The target is a DUF294 domain-containing protein from Insolitispirillum peregrinum.

Target sequence: MSNRNPSLDGLMRNYGWAVHDFQRLANSVSLLVASLETFDDLVAPNFYTDVDTLVNLRPTSPAARRLLDEMSDEDRLTLRKLKKTRDDLMYRFFLDNKINADASAVPSAVLEKLGTAQREIDAGNAVLNRLYQALAAQV

Starting minibinder sequence: DERSRRTWAVLARYAGKVLRRRRRRRARRGGADTPLFRLTDNQITFAVKVVAKAAKKRNLSPDEAEALLRRFLAFFLPV

All structures here are models, and every effect on binding is predicted from them rather than measured.

Trial 1 replaces K with R at position 57, in the binder's second helix, and the predicted effect is neutral. Both side chains are long and positively charged, and neither version settles reliably onto the target. The starting design remains the reference.

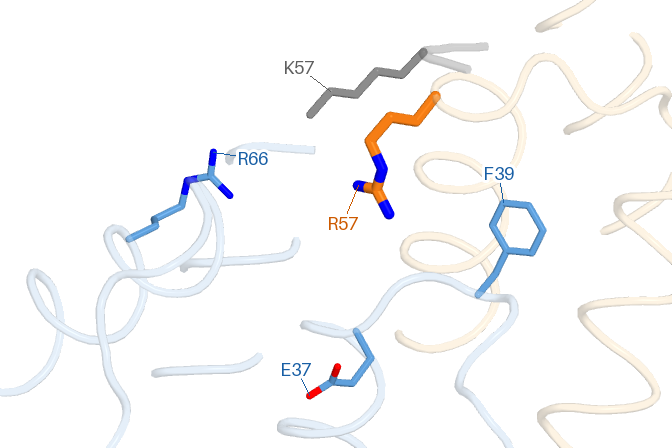
K to R at position 57, with the old side chain in gray, the new one in orange, and target residues E37, F39 and R66 in blue. These views use one predicted model apiece and draw its polar contacts as dashes; a bond that most other predictions lack is treated as absent in the text.

Trial 2 changes R to H at position 71, in the third helix, with no appreciable predicted effect. A flexible cation becomes a shorter, mostly uncharged ring, but the binder's placement stays too uncertain to assign contacts. The reference stands.

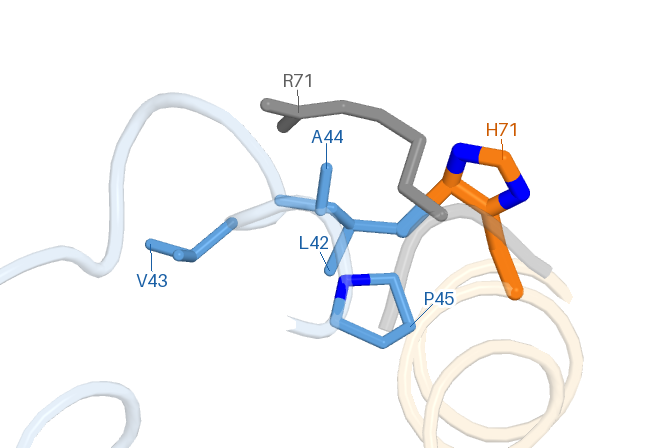
R to H at position 71, with target residues L42, V43, A44 and P45.

Trial 3 combines P to H at position 35 with F to A at position 37, and the predicted effect is neutral. Removing a proline and an aromatic ring from the second helix still yields no dependable docking, so neither replacement is kept.

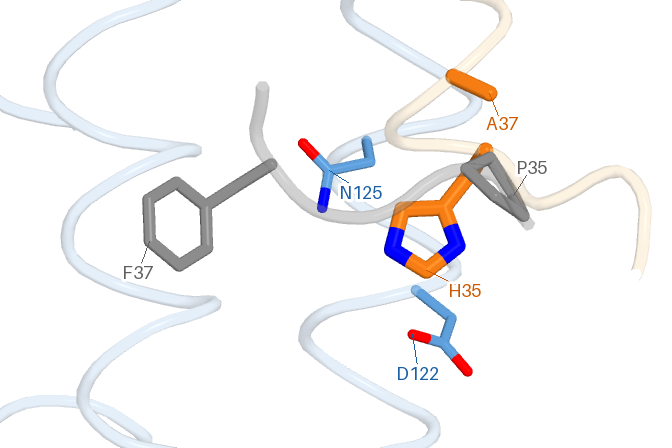
P to H at position 35 and F to A at position 37, with the old binder laid onto the new pose beside target residues D122 and N125.

For trial 4, L to G at position 36 and F to Y at position 75, the predicted effect is again neutral. The second helix loses a hydrophobic side chain and the third gains a hydroxyl, while the binding mode remains unresolved. The reference is unchanged.

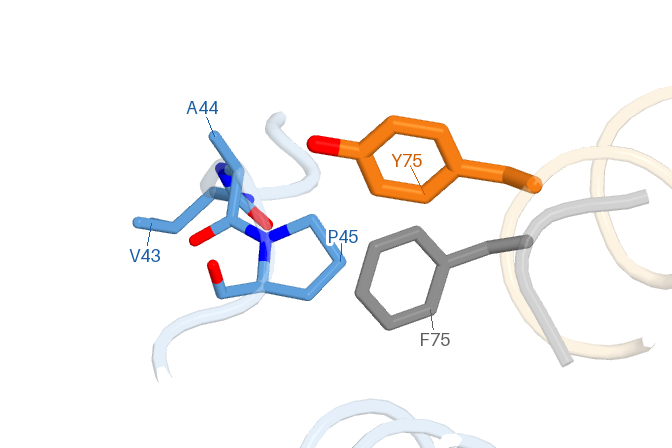
F to Y at position 75, with the old binder laid onto the new pose beside target residues V43, A44 and P45.

Trial 5 pairs G to H at position 31 with Q to A at position 43. The predicted effect is positive, and the binder now adopts a credible pose. Its A43, in the second helix, rests against target Y132, while its H31, in a loop, finds no consistent partner. A small, helix-favoring alanine plausibly lets the helix approach the tyrosine more closely than glutamine would, although losing a flexible glycine could also matter. Both replacements enter the reference.

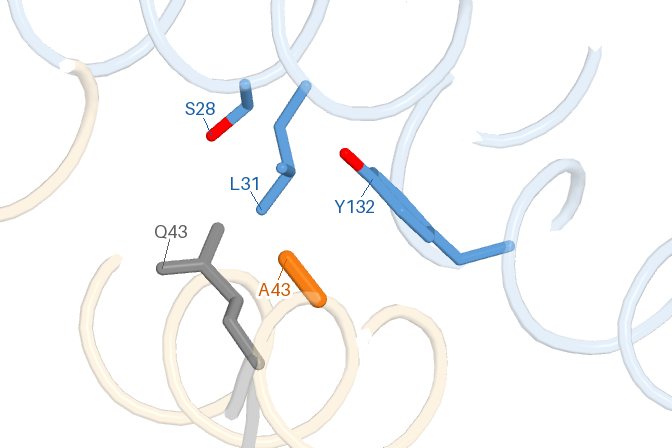
Q to A at position 43, with target residues S28, L31 and Y132.

Trial 6 makes D to N at position 33 and A to V at position 54, for a large positive predicted effect. Binder position 33, in the loop, has no lasting contact before or after. In the second helix, A54 only grazes target T38, whereas V54 packs against it, and binder V50 lets go of that threonine. Elsewhere, binder R29 meets target W17, binder A47 meets target L31, and binder L39 forms a backbone hydrogen bond with target N129. Valine may fill a gap that alanine leaves, but its share cannot be separated from that of removing the loop's negative charge. This design becomes the reference.

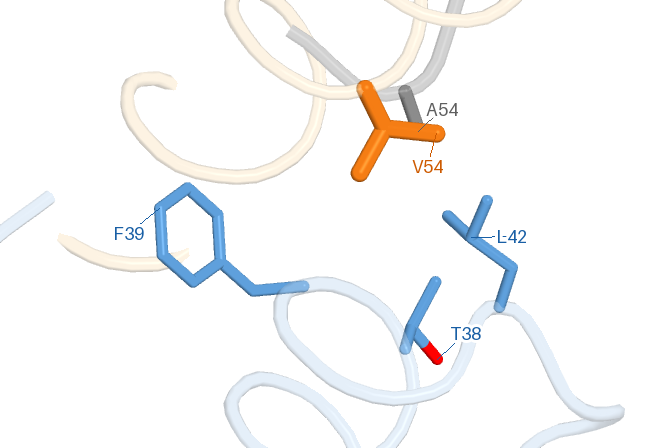
A to V at position 54, with target residues T38, F39 and L42.

In trial 7, F to H at position 76, the predicted effect is negative. In the reference, this third-helix phenylalanine lies against target L31. Histidine keeps that contact, touches target N27 and S30, and hydrogen bonds to the backbone of N27 and L31. The added interactions apparently do not repay the cost of putting a polar ring against leucine, and F76 stays.

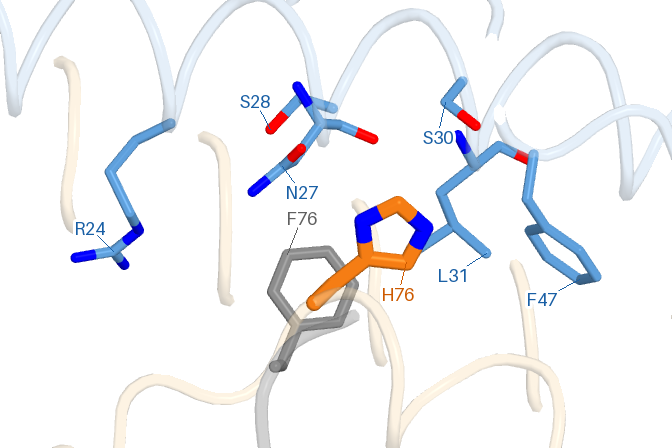
F to H at position 76, with target residues R24, N27, S28, S30, L31 and F47.

Trial 8 brings together F to M at position 46 and R to H at position 58, both in the second helix. The predicted effect is strongly negative, and the binder no longer docks convincingly. Its F46 sits in a largely hydrophobic pocket formed by target L32, S35, L36, Y132, L135, A136 and V139, while its R58 only brushes target L42. Exchanging a broad, rigid ring for flexible methionine is the likelier cause, though the two are not tested apart. Neither is retained.

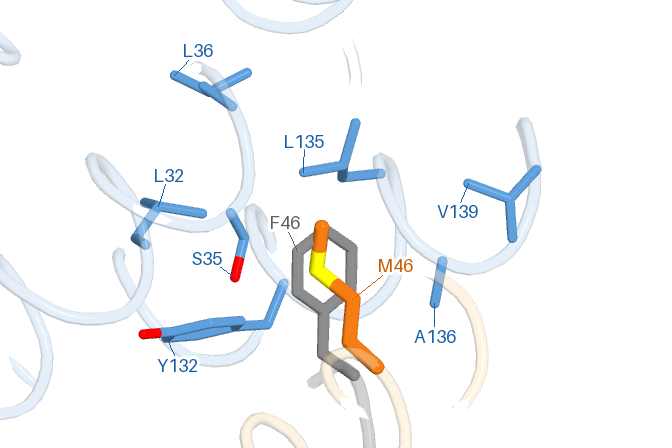
F to M at position 46, with target residues L32, S35, L36, Y132, L135, A136 and V139.

Trial 9, R to Y at position 38 with V to M at position 54, has a large negative predicted effect. In the reference, binder R38 is at the edge of contact with target N129 and binder V54 fits against target T38. With both second-helix residues replaced, the pose becomes unreliable. Methionine may be too long for a space that suits valine, or the rigid tyrosine may be hard to accommodate. The reference holds.

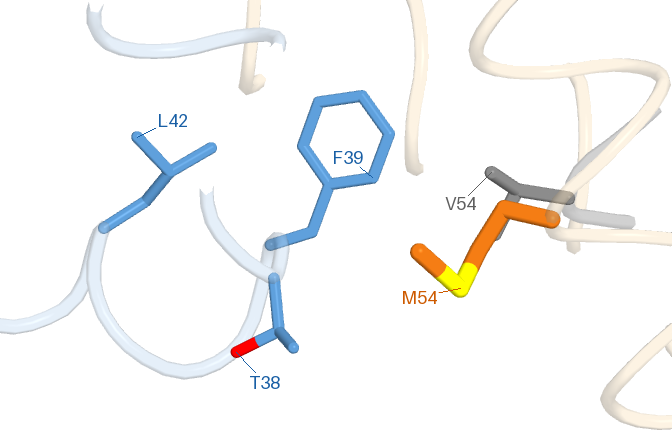
V to M at position 54, with target residues T38, F39 and L42.

Trial 10 changes F to L at position 72, and the predicted effect is negative. From the third helix, phenylalanine spans target L31, S35, T38 and F47, whereas leucine reaches only A34 and F47. The surrounding packing shifts: binder A43 and L73 pick up target L31 as binder A47 loses it, and binder L68 meets target T38. Hydrophobicity alone seems insufficient here without the breadth of the ring, so F72 remains.

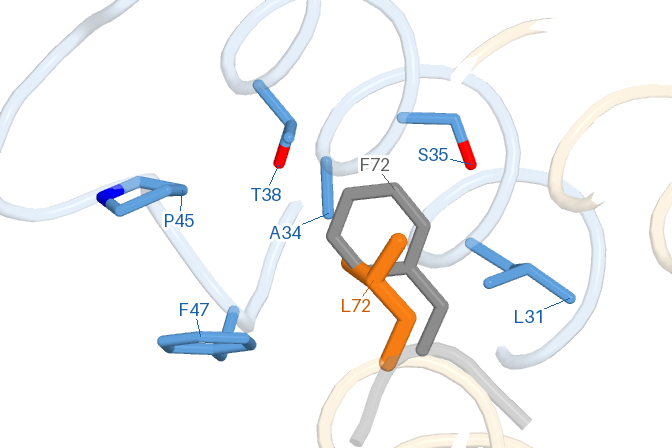
F to L at position 72, with target residues L31, A34, S35, T38, P45 and F47.

With A to V at position 47, trial 11 has a positive predicted effect. Both residues face target L31 from the second helix, and valine's extra methyl groups probably make the fit snugger. Binder L36 also gains packing with target N125, and binder F75 with target S30. The improvement comes despite the loss of hydrogen bonds from the backbone contact of binder L39 with target N129 and between binder T40 and target R24. V47 joins the reference.

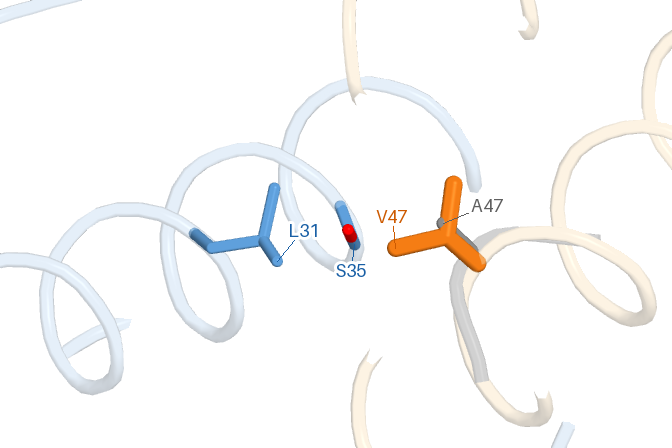
A to V at position 47, with target residues L31 and S35.

Trial 12 couples F to W at position 46 with L to K at position 77, and the predicted effect is negative. Tryptophan occupies the same pocket as phenylalanine and hydrogen bonds to target S35. In the binder's terminal loop, a glancing contact of L77 with target R24 becomes a backbone hydrogen bond with K77. Binder V54 and F76 gain contacts, but binder K49 loses its hold on target A136 and V139, and binder L36 leaves target N125. The larger ring may displace the helix, or lysine may sit poorly near a positive arginine. Both replacements are dropped.

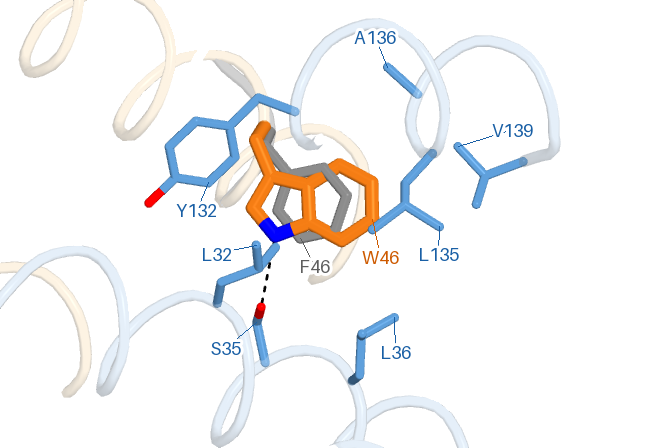
F to W at position 46, with target residues L32, S35, L36, Y132, L135, A136 and V139.

Trial 13 introduces R to D at position 22 and P to T at position 35, with a positive predicted effect. In the first helix, R22 has no regular partner, while D22 forms a salt bridge with target R24. In the second, P35 leans on target D122, while T35 hydrogen bonds to target N125. Binder N33 now hydrogen bonds to target D122 and binder L39 reaches target L25, although binder L36 loses target N125 and binder R26 comes near the like-charged target R24. Each replacement suits its polar neighbor, so either or both may be responsible. The pair is carried into the reference.

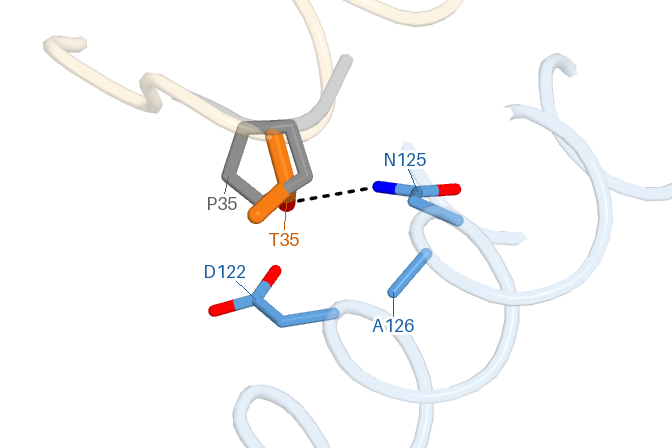
P to T at position 35, with target residues D122, N125 and A126.

The predicted effect of trial 14, R to H at position 38 and R to K at position 71, is neutral. Binder R38, by now packed against target N129, gives way to a histidine that scarcely reaches it. Binder R71 skims target P45 and F47, and K71 skims only F47, while binder N42 gains contact with target Q133. These peripheral positions appear fairly tolerant, and the reference stays.

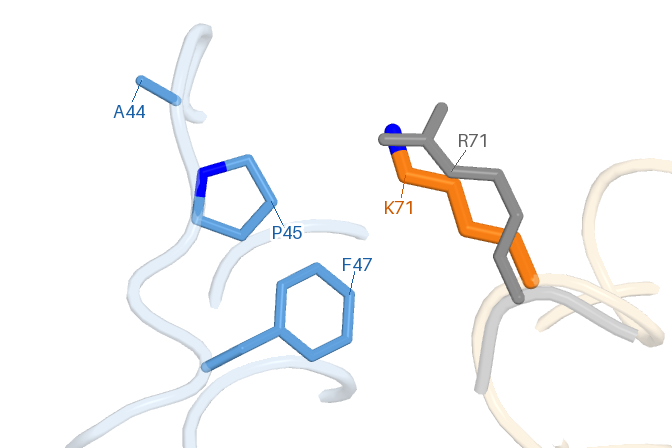
R to K at position 71, with target residues A44, P45 and F47.

Trial 15 tests V to M at position 50 with L to S at position 77, and the predicted effect is negative. In the second helix, V50 nestles among target S35, F39 and V139, but methionine keeps only S35 and turns toward T38. Serine gives up the packing that binder L77 now makes with target R24. Binder H31 also loses its contacts with target W17 and D21, though binder R29 gains a salt bridge to D21 and binder R26 moves away from target R24. Lost nonpolar packing at either replaced position could explain the decline, and neither change is kept.

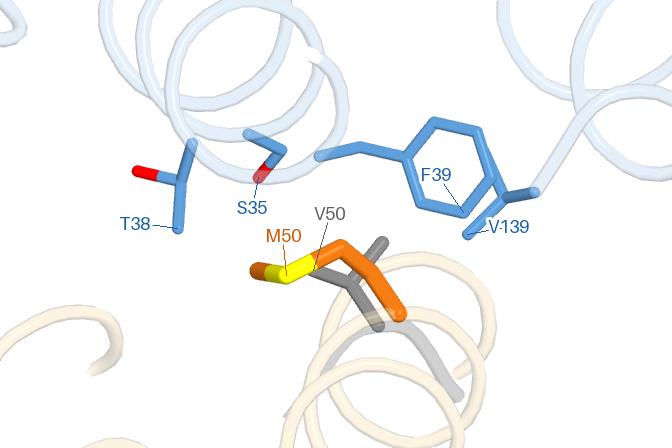
V to M at position 50, with target residues S35, T38, F39 and V139.

Trial 16 revisits K to R at position 57, now in a docked binder, and the predicted effect is neutral. Lysine hardly reaches target F39, whereas arginine hydrogen bonds to its backbone and forms a salt bridge with target D41. Binder R29 also pairs with target D21. The contacts alone do not explain the lack of improvement, and K57 is retained.

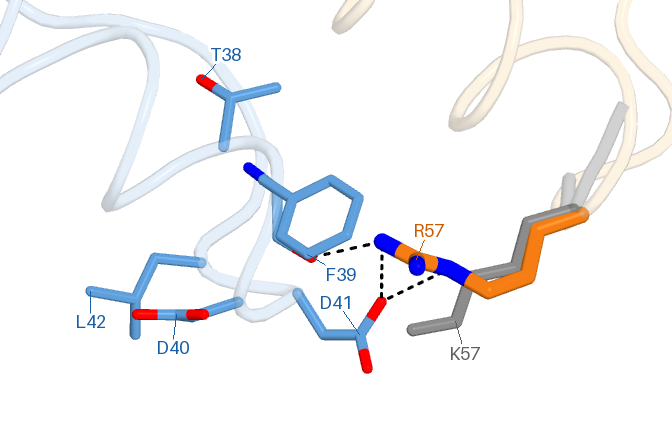
K to R at position 57, with target residues T38, F39, D40, D41 and L42.

The best design is the one from trial 13, which is predicted to bind far better than the start and has a well-defined modelled interface. It carries D22, H31, N33, T35, A43, V47 and V54.

Final sequence: DERSRRTWAVLARYAGKVLRRDRRRRARRGHANTTLFRLTDNAITFVVKVVAKVAKKRNLSPDEAEALLRRFLAFFLPV

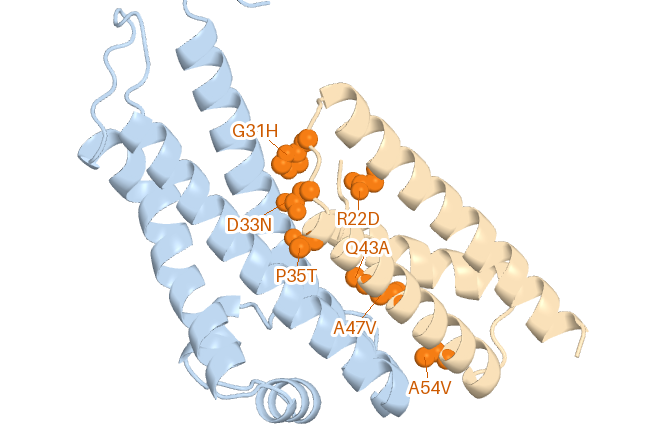
The whole final complex, with the target in pale blue, the binder in pale orange and the side chains that differ from the start as orange spheres.

The predictions favor a binder whose second and third helices cover the target's hydrophobic surface with closely fitted side chains. Binder F46 fills the pocket between target L32, L36, Y132 and L135, and binder L39 lies across target L25, L128 and Y132. Binder F72, F75 and F76 gather around target L31, with phenylalanine preferred to leucine at 72 and to histidine at 76. Compact residues suit the positions between: alanine at 43 against target Y132, and valines at 47, 50 and 54 against target L31, F39 and T38 respectively. Of these, only the benefit of V47 is isolated.

Around that core, the models favor polar partners for polar target residues: an acid at binder position 22 for target R24, and hydrogen-bonding side chains at 31, 33 and 35 for target D21, D122 and N125. They argue against giving up core packing for extra hydrogen bonds, and an added salt bridge at the rim need not help. Methionine at 46, 50 or 54, tryptophan at 46, and lysine or serine at 77 are best treated with caution, since each appears only in a pair of replacements with a negative predicted effect.